# Fitting a minibinder to a bacterial DNA specificity protein

The starting design is a helical minibinder of 71 residues, modelled with its first helix lying across the target and its second and third helices alongside. The target is a bacterial Type I restriction modification DNA specificity domain-containing protein. Every structure and binding outcome here comes from computation, and none has been measured.

Target sequence: MGKYSNQVKTNEAWLPMIPSQWELKKIKWSFKERSEKGYPDEPLLVASQNMGVVPKNVYGKRTVEALKDLDKLKLVKVGDYVVSLRSFQGGIEYAYYQGIISPAYTIMRPNPDFCSAYYKFLFKSAPFIKLLTTCVTGIREGQNIDYGKLKNHYIPVPPRAEQNQIVRFLDWKVSEIGCVKSFV

Starting design: MTKEEERDLATLLISLIQAISSPDEDEEDKLTFDDVISVLSNDKNLRRVMKYMREHGGNTRDFIKELKKEQ

Structure prediction before any mutation:
């Protein structure tokens, strides 16, 4: 009678119950932090509340920021997740583009054994966003997500077939309504 | 779809998938994952469930069961 076969025995208030065929895994077991620098020629990315993590020129702004120390920015690859600095406004954003971003962001590369696309929907769910509000380090107005706290929380991992069905269904419904998702 | 609607949809599916296997239900009375996908694939039903979720605080399991019976 394992903890994983029938019910979640957890301190996770946001995760009351999962189907018996699902697993629980810590975020740090599903993702690894990416901290790769030295790619100054990669496109500069911006974190946008409306469009997620996109190239600056795709975001629609014409301004040029100071372009020094680009070699100190962090590389983001397609399929990575970028942890927003503020827990309740952006949460965790899926990277549709490769590029470089401020080193203040935490970048999570998915374990290649998991369906990356499933997590983009999990991370946008209201219960998960509520979890993010408990994983902060700053003062009230400037609170940042504390990845050190977040990475030890558990997330549900459905069987691969169910992950694929979730992704297929949600991608279909999102595309019907004209979400920003095939920008380039 | 607005970003708010997208979040509601993600929340709905995750919540329902988390609740699909009740420990105390008979197998014949379970709302399966396939049942949920079948019901929500109909756009009218999807909108009704999302409206219901907003009005009743996110407990949509019994409402989805009723919609399944209407199919």

In the first helix, binder Ala10, Thr11 and Ile14 cover the target stretch from Leu122 to Pro127, while binder Leu13 and Ile17 reach target Phe169, Leu170, Trp22 and Ile166. From the second helix, binder Phe33, Ile37 and Leu40 rest on the target helix that runs from Glu162 to Ile177. In the third, binder Asp43 forms a salt bridge with target Lys173, and binder Leu46 leans on the same lysine.

Each design below changes the running best and is compared with it.

## The binder's loop and N-terminus

What does Asp24Glu do in the loop after the binder's first helix?

Prediction: It is a poorer predicted binder, so the starting design remains the running best. Asp24 has no lasting contact with the target, and the glutamate version cannot be placed with confidence. The change keeps the negative charge and adds only a methylene group. The contacts do not explain the loss.

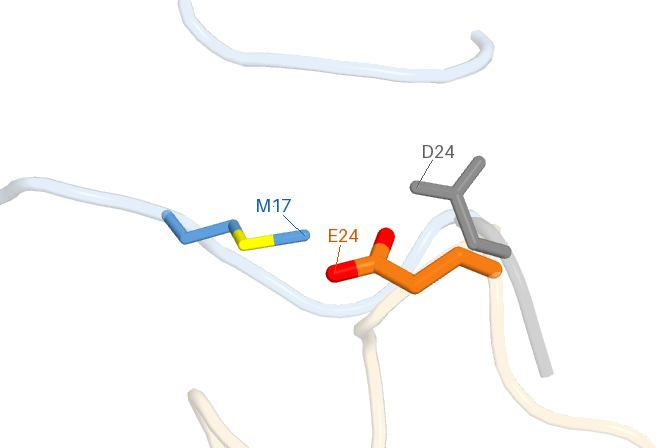
Asp24Glu near target Met17, with the variant laid onto the earlier pose, the old side chain in gray, the new one in orange and the target's residues in blue. These views use one predicted model apiece and draw its polar contacts as dashes; some don't hold up in repeat predictions, and the text doesn't count them.

How does Met1Trp fare at the binder's N-terminus?

Prediction: The change is predicted to diminish binding and is dropped. Binder Met1 rests against target Ile177, whereas the tryptophan design has no reliable placement. A flexible methionine may adapt to this spot more easily than a broad, rigid ring can.

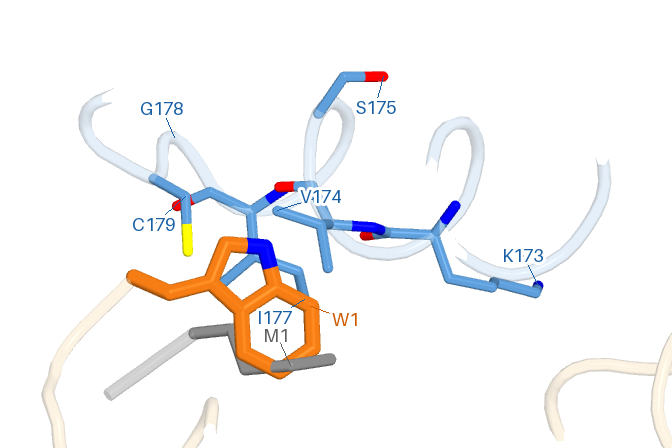
Met1Trp laid onto the earlier pose, beside target Lys173, Val174, Ile177 and Cys179.

## Around target Lys173

What comes of Leu46Ser, in the binder's third helix?

Prediction: This is a far better predicted binder, and it becomes the running best. Leu46 offers target Lys173 only a nonpolar surface, while serine makes a hydrogen bond to it. A small polar partner plausibly suits a residue with a charged tip.

The whole binder also shifts, so that bond may be only part of the reason. Binder Glu6 gains a salt bridge with target Lys124, though it also nears the like-charged target Glu93. Binder Met1 moves from target Ile177 to Phe121, and binder Thr11 loses its packing and hydrogen bond with target Ala126.

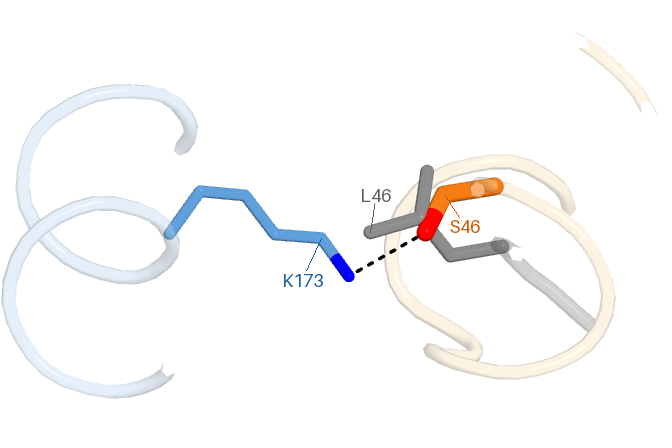
Leu46Ser beside target Lys173.

And Ser41Pro, in the binder's second helix?

Prediction: Binding is predicted to diminish sharply, and Ser41 stays. In the running best the serine only brushes target Phe169, Trp172 and Lys173, yet with proline no dependable pose emerges. Proline lacks a backbone amide hydrogen and restricts the chain's geometry, so it probably disturbs the helix that presents binder Ile37 and Leu40.

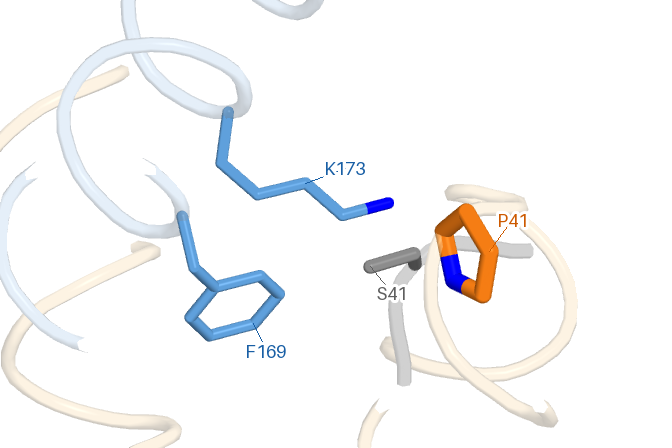
Ser41Pro laid onto the earlier pose, near target Phe169 and Lys173.

## The target's N-terminal loop and the helical face

What happens with Lys30Arg, in the loop before the binder's second helix?

Prediction: Arginine is predicted to boost binding, giving a new running best. Lys30 merely grazes target Asn6, while Arg30 makes a hydrogen bond to the backbone of target Ser5. The charge is unchanged, but arginine's longer reach and several donor groups may make a loop backbone easier to engage.

Elsewhere, binder Ile20 gains contact with target Tyr4, and binder Met53 with target Ala126 and Pro127. Packing is lost between binder Leu9 and target Lys173, binder Ser21 and target Ile18, and binder Asp43 and target Glu176.

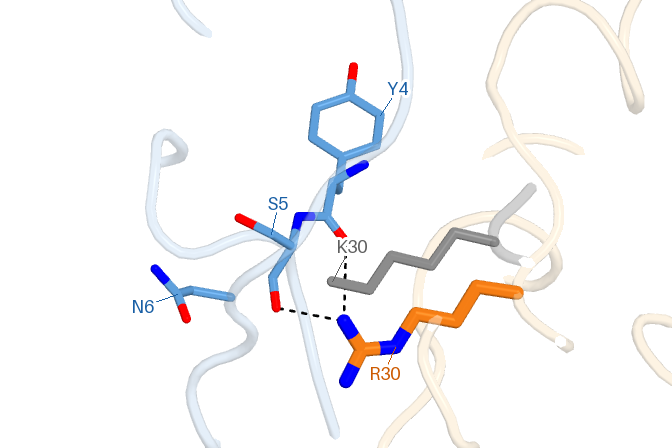
Lys30Arg beside target Tyr4, Ser5 and Asn6.

How does Leu9Val/Phe33Leu compare, with a change in each of the binder's first two helices?

Prediction: The pair makes a better predicted binder, and both changes are carried forward. Binder position 9 switches from target Phe121 to Lys173. Position 33 keeps target Gln165 and Ile166, and trades the target's Met1 for Glu162. The binder's own Met1 leaves target Phe121 for Val174 and Ile177, and binder Arg7 gains contact with target Ala126. Binder Glu6 comes off target Phe121, and binder Ile20 loses a backbone hydrogen bond with target Gln7.

Both new side chains are smaller but still hydrophobic, which may let the helices settle more comfortably. Neither is tested alone, so neither can take the credit.

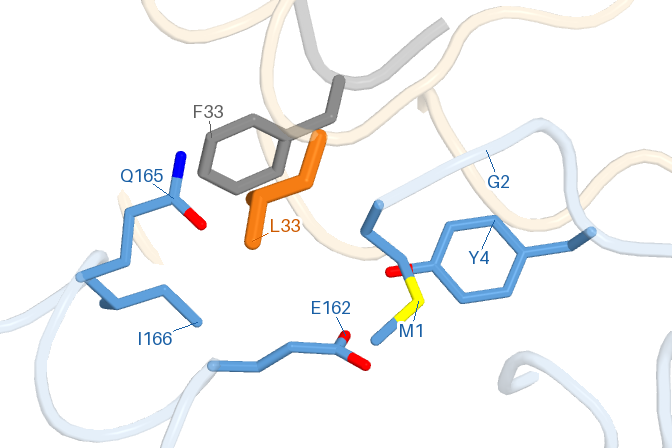
Phe33Leu among target Met1, Glu162, Gln165 and Ile166.

## Along the first helix and the binder's loops

What is the effect of Arg7Gln/Ser21Ala, in the binder's first helix and the loop just beyond it?

Prediction: Predicted binding is about the same, and the running best stands. Gln7 still lies on target Ala126 and Ile129 but lacks arginine's hydrogen bond to the backbone of target Gln89. Ala21 gives up serine's hydrogen bond to the backbone of target Met17, keeps the packing on Met17 and Ile18, and adds Pro19. Binder Lys3 also meets target Gln49. Either the lost bonds matter little or the added packing offsets them.

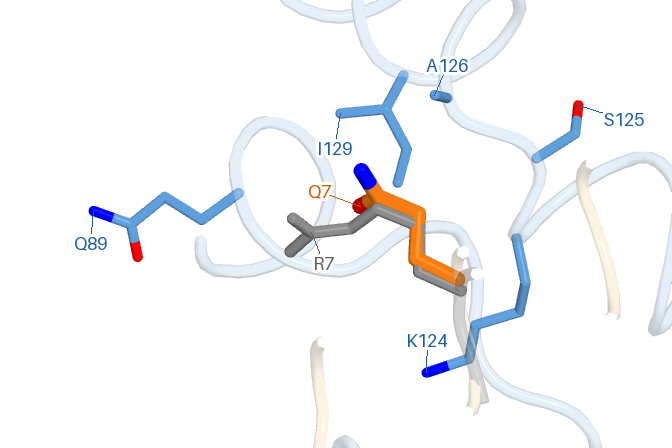
Arg7Gln with target Gln89, Ala126 and Ile129.

What about Ala10Ser/Gly58Phe, in the binder's first helix and a loop toward its C-terminus?

Prediction: The design is neither a better nor a poorer predicted binder, and it is not kept. Ser10 sits against target Phe121, Lys124 and Ser125, as alanine does. Phe58 reaches target Pro127, where glycine has no stable contact, and binder Gln18 gains a hydrogen bond to the backbone of target Met17. Aromatic rings often pack well on proline, but these additions bring no net gain.

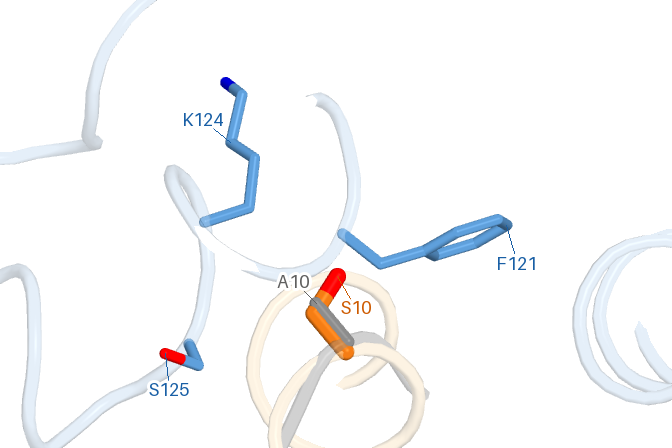
Ala10Ser beside target Phe121, Lys124 and Ser125.

Where does Ile20Met/Pro23Asn lead, at the end of the binder's first helix and in the next loop?

Prediction: It leaves predicted binding roughly level, so the running best is unchanged. Met20 covers target Pro19 and Trp22 just as isoleucine does, suggesting that either hydrophobic shape can serve. Pro23 rests on target Met17, whereas Asn23 only skims target Ser5, Asn6 and Gln7. New contacts of binder Lys3 with target Asn50, and of binder Arg30 with target Asn6, may compensate.

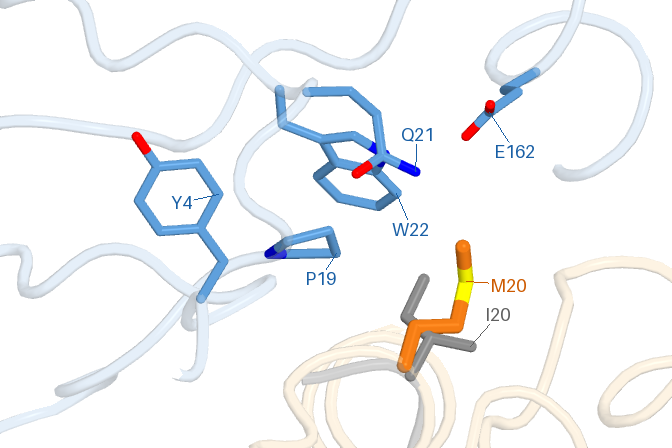
Ile20Met near target Tyr4, Pro19 and Trp22.

What does Asp26Asn do, farther along that binder loop?

Prediction: Binding is expected to hold steady, and the change is set aside. Neither residue keeps a contact with the target, although binder Arg30 gains packing on target Ser5. The negative charge at position 26 appears to matter little.

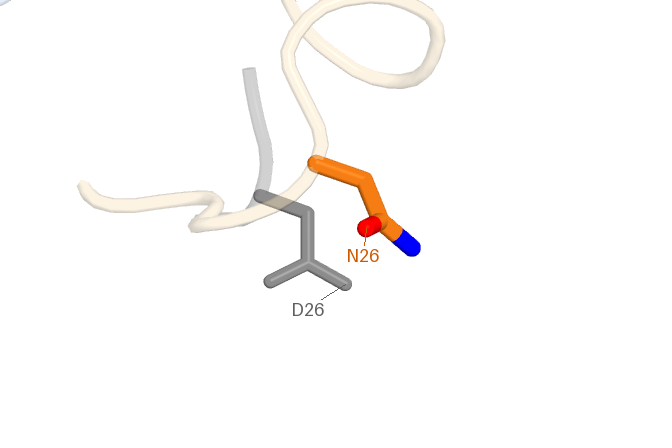
Asp26Asn, with no target residue close enough to be drawn.

## Facing target Phe169, Leu170 and Lys173

How does Leu12Tyr fare in the middle of the binder's first helix?

Prediction: Tyrosine is predicted to diminish binding, so Leu12 stays. The leucine lightly touches target Leu170 and Lys173, while the larger ring presses on Lys173. Binder Glu5 gains contact with target Ile177, and binder Val9 with target Phe121 and Leu170. However, binder Arg7 comes off target Ala126, and binder Ala10 off target Phe121. Binder Thr11 loses its hydrogen bond to the target Ala126 backbone, which the running best has regained. The added bulk may nudge the helix out of its seat.

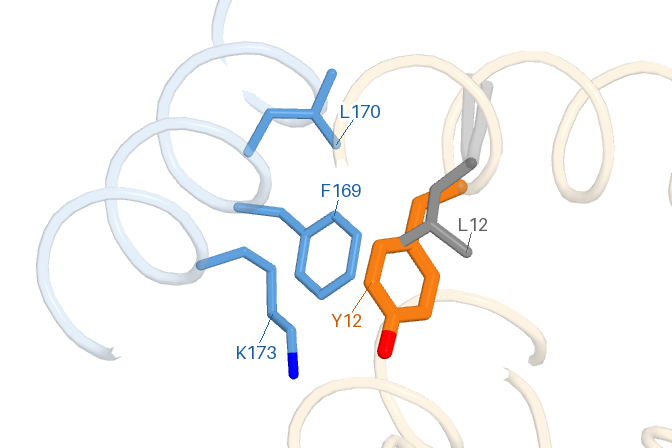
Leu12Tyr beside target Phe169, Leu170 and Lys173.

What happens in Leu12Tyr/Leu40Ala, which also changes the binder's second helix?

Prediction: This too is a poorer predicted binder than the running best, and it is discarded. Tyr12 now lies against target Phe169, Leu170 and Lys173, and Ala40 keeps leucine's contact with Phe169. Binder Val9 again gains target Phe121 and Leu170, and binder Leu16 meets target Phe169. But the salt bridge between binder Asp43 and target Lys173 is gone.

Both tyrosine designs add packing while losing a polar link, which fits the idea that the ring displaces its neighbours. Shrinking position 40 does not rescue it, and the alanine's own effect is unknown.

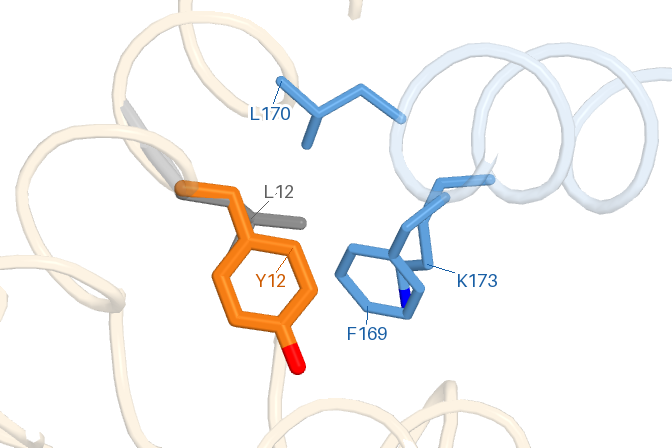
Leu12Tyr in the design that also carries Leu40Ala, with target Phe169, Leu170 and Lys173.

## Around target Ser125 and Gln165

What comes of Thr11Asn in the binder's first helix?

Prediction: There is little difference in predicted binding, and Thr11 is retained. Asparagine makes a hydrogen bond to the backbone of target Ala126, as threonine does, and binder Val9 picks up target Phe121. Either small polar residue seems able to fill this role.

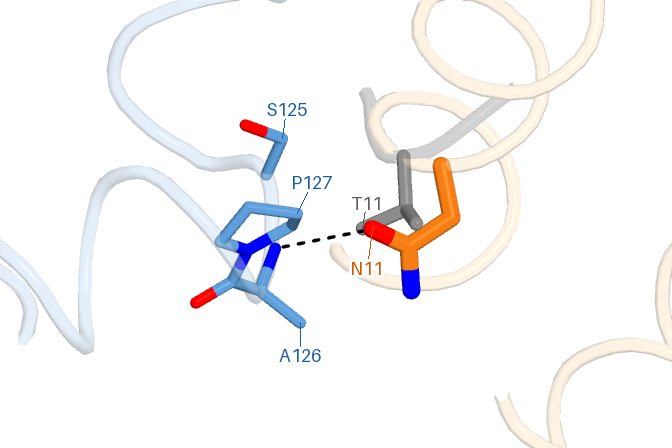
Thr11Asn beside target Ser125, Ala126 and Pro127.

And Ala10Ser on its own, next door in the same helix?

Prediction: The design ties with the running best in predicted binding and does not replace it. Serine keeps alanine's contacts with target Phe121, Lys124 and Ser125, and binder Lys3 gains target Gln49. The hydroxyl seems to fit without finding a partner. This also suggests that Gly58Phe contributes little to the earlier pair.

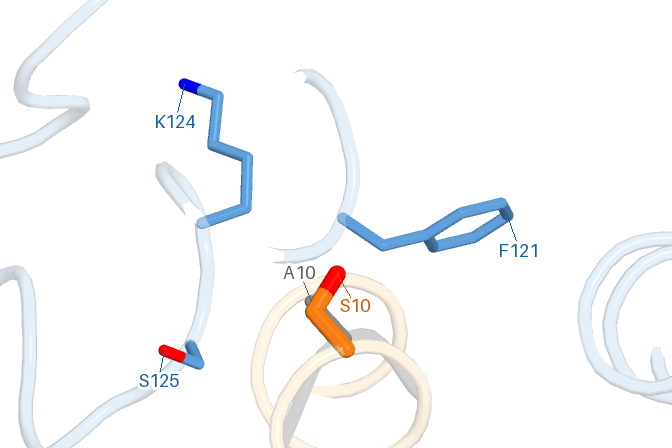
Ala10Ser as a single change, with target Phe121, Lys124 and Ser125.

What is the effect of Ile14Val, a turn farther along the binder's first helix?

Prediction: Modelled binding hardly moves, and Ile14 stays. Isoleucine touches target Ser125 and Pro127, while valine, one carbon smaller, keeps only Pro127. The contact with Ser125 appears dispensable.

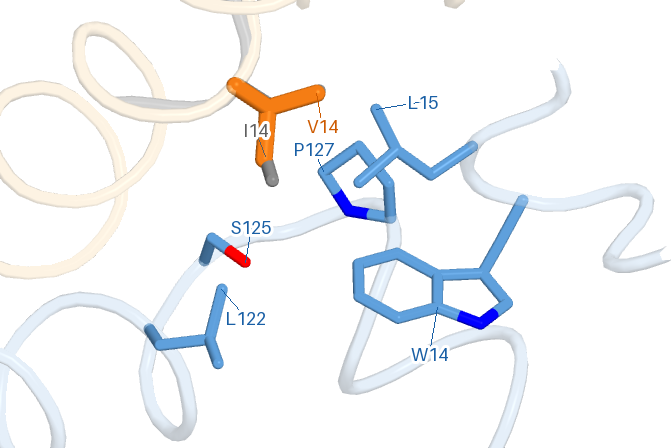
Ile14Val near target Leu15, Leu122, Ser125 and Pro127.

How does Asp34Glu compare in the binder's second helix?

Prediction: It is a comparable predicted binder and is not adopted. Both acids make a hydrogen bond to target Gln165, whose flexible side chain can probably accommodate either length.

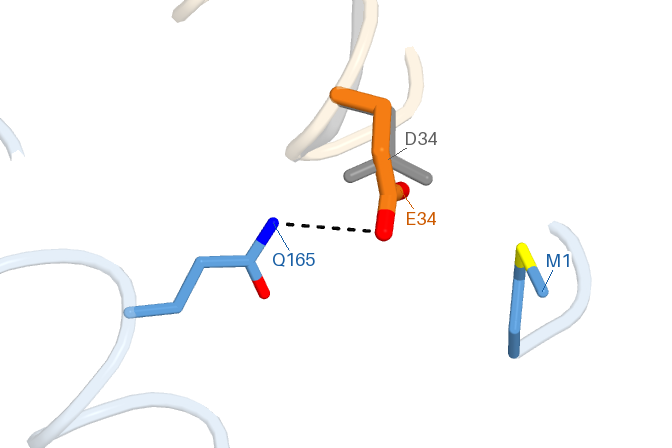
Asp34Glu beside target Met1 and Gln165.

## What this target wants from a binder

The best design overall carries Leu9Val/Lys30Arg/Phe33Leu/Leu46Ser. It is a far better predicted binder than the starting design, and its interface is modelled with confidence.

Final design: MTKEEERDVATLLISLIQAISSPDEDEEDRLTLDDVISVLSNDKNSRRVMKYMREHGGNTRDFIKELKKEQ

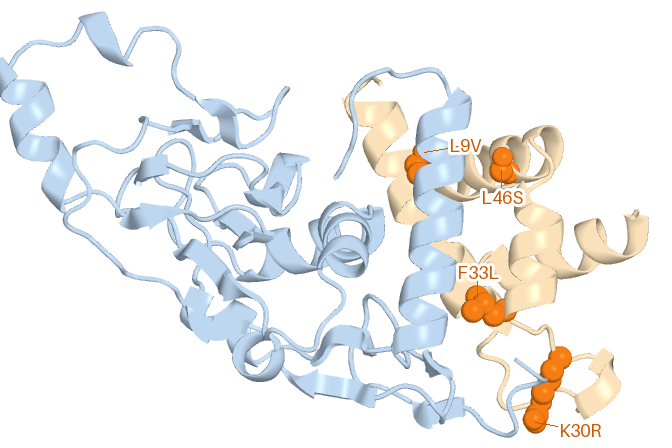
The whole final complex, with the target in pale blue, the binder in pale orange and the side chains that differ from the start as orange spheres.

The predictions favor a hydrophobic core of moderately sized side chains. Binder Leu13 lies on target Tyr118, Phe121, Leu122 and Ile166, and binder Ile17 and Ile20 cover the patch around target Trp22. Binder Leu33, Ile37 and Leu40 follow the target helix from Glu162 to Phe169. Leu33 is favored together with Val9, which rests on target Lys173. Alanine or serine suits binder position 10, and isoleucine or valine suits position 14.

Around that core, the predictions favor polar partners. The largest gain comes with binder Ser46, which joins binder Asp43 in engaging target Lys173. Binder Glu6 pairs with target Lys124, threonine or asparagine at position 11 bonds to the target Ala126 backbone, and either acid at position 34 bonds to target Gln165. Arginine is preferred to lysine at binder position 30, although its bond to target Ser5 is not among the final design's steady contacts.

The predictions count against proline at binder position 41, tryptophan at position 1, tyrosine at position 12 and, for reasons the contacts leave unclear, glutamate at position 24. Extra packing is not by itself a sign of better predicted binding, especially when it costs an existing hydrogen bond or salt bridge.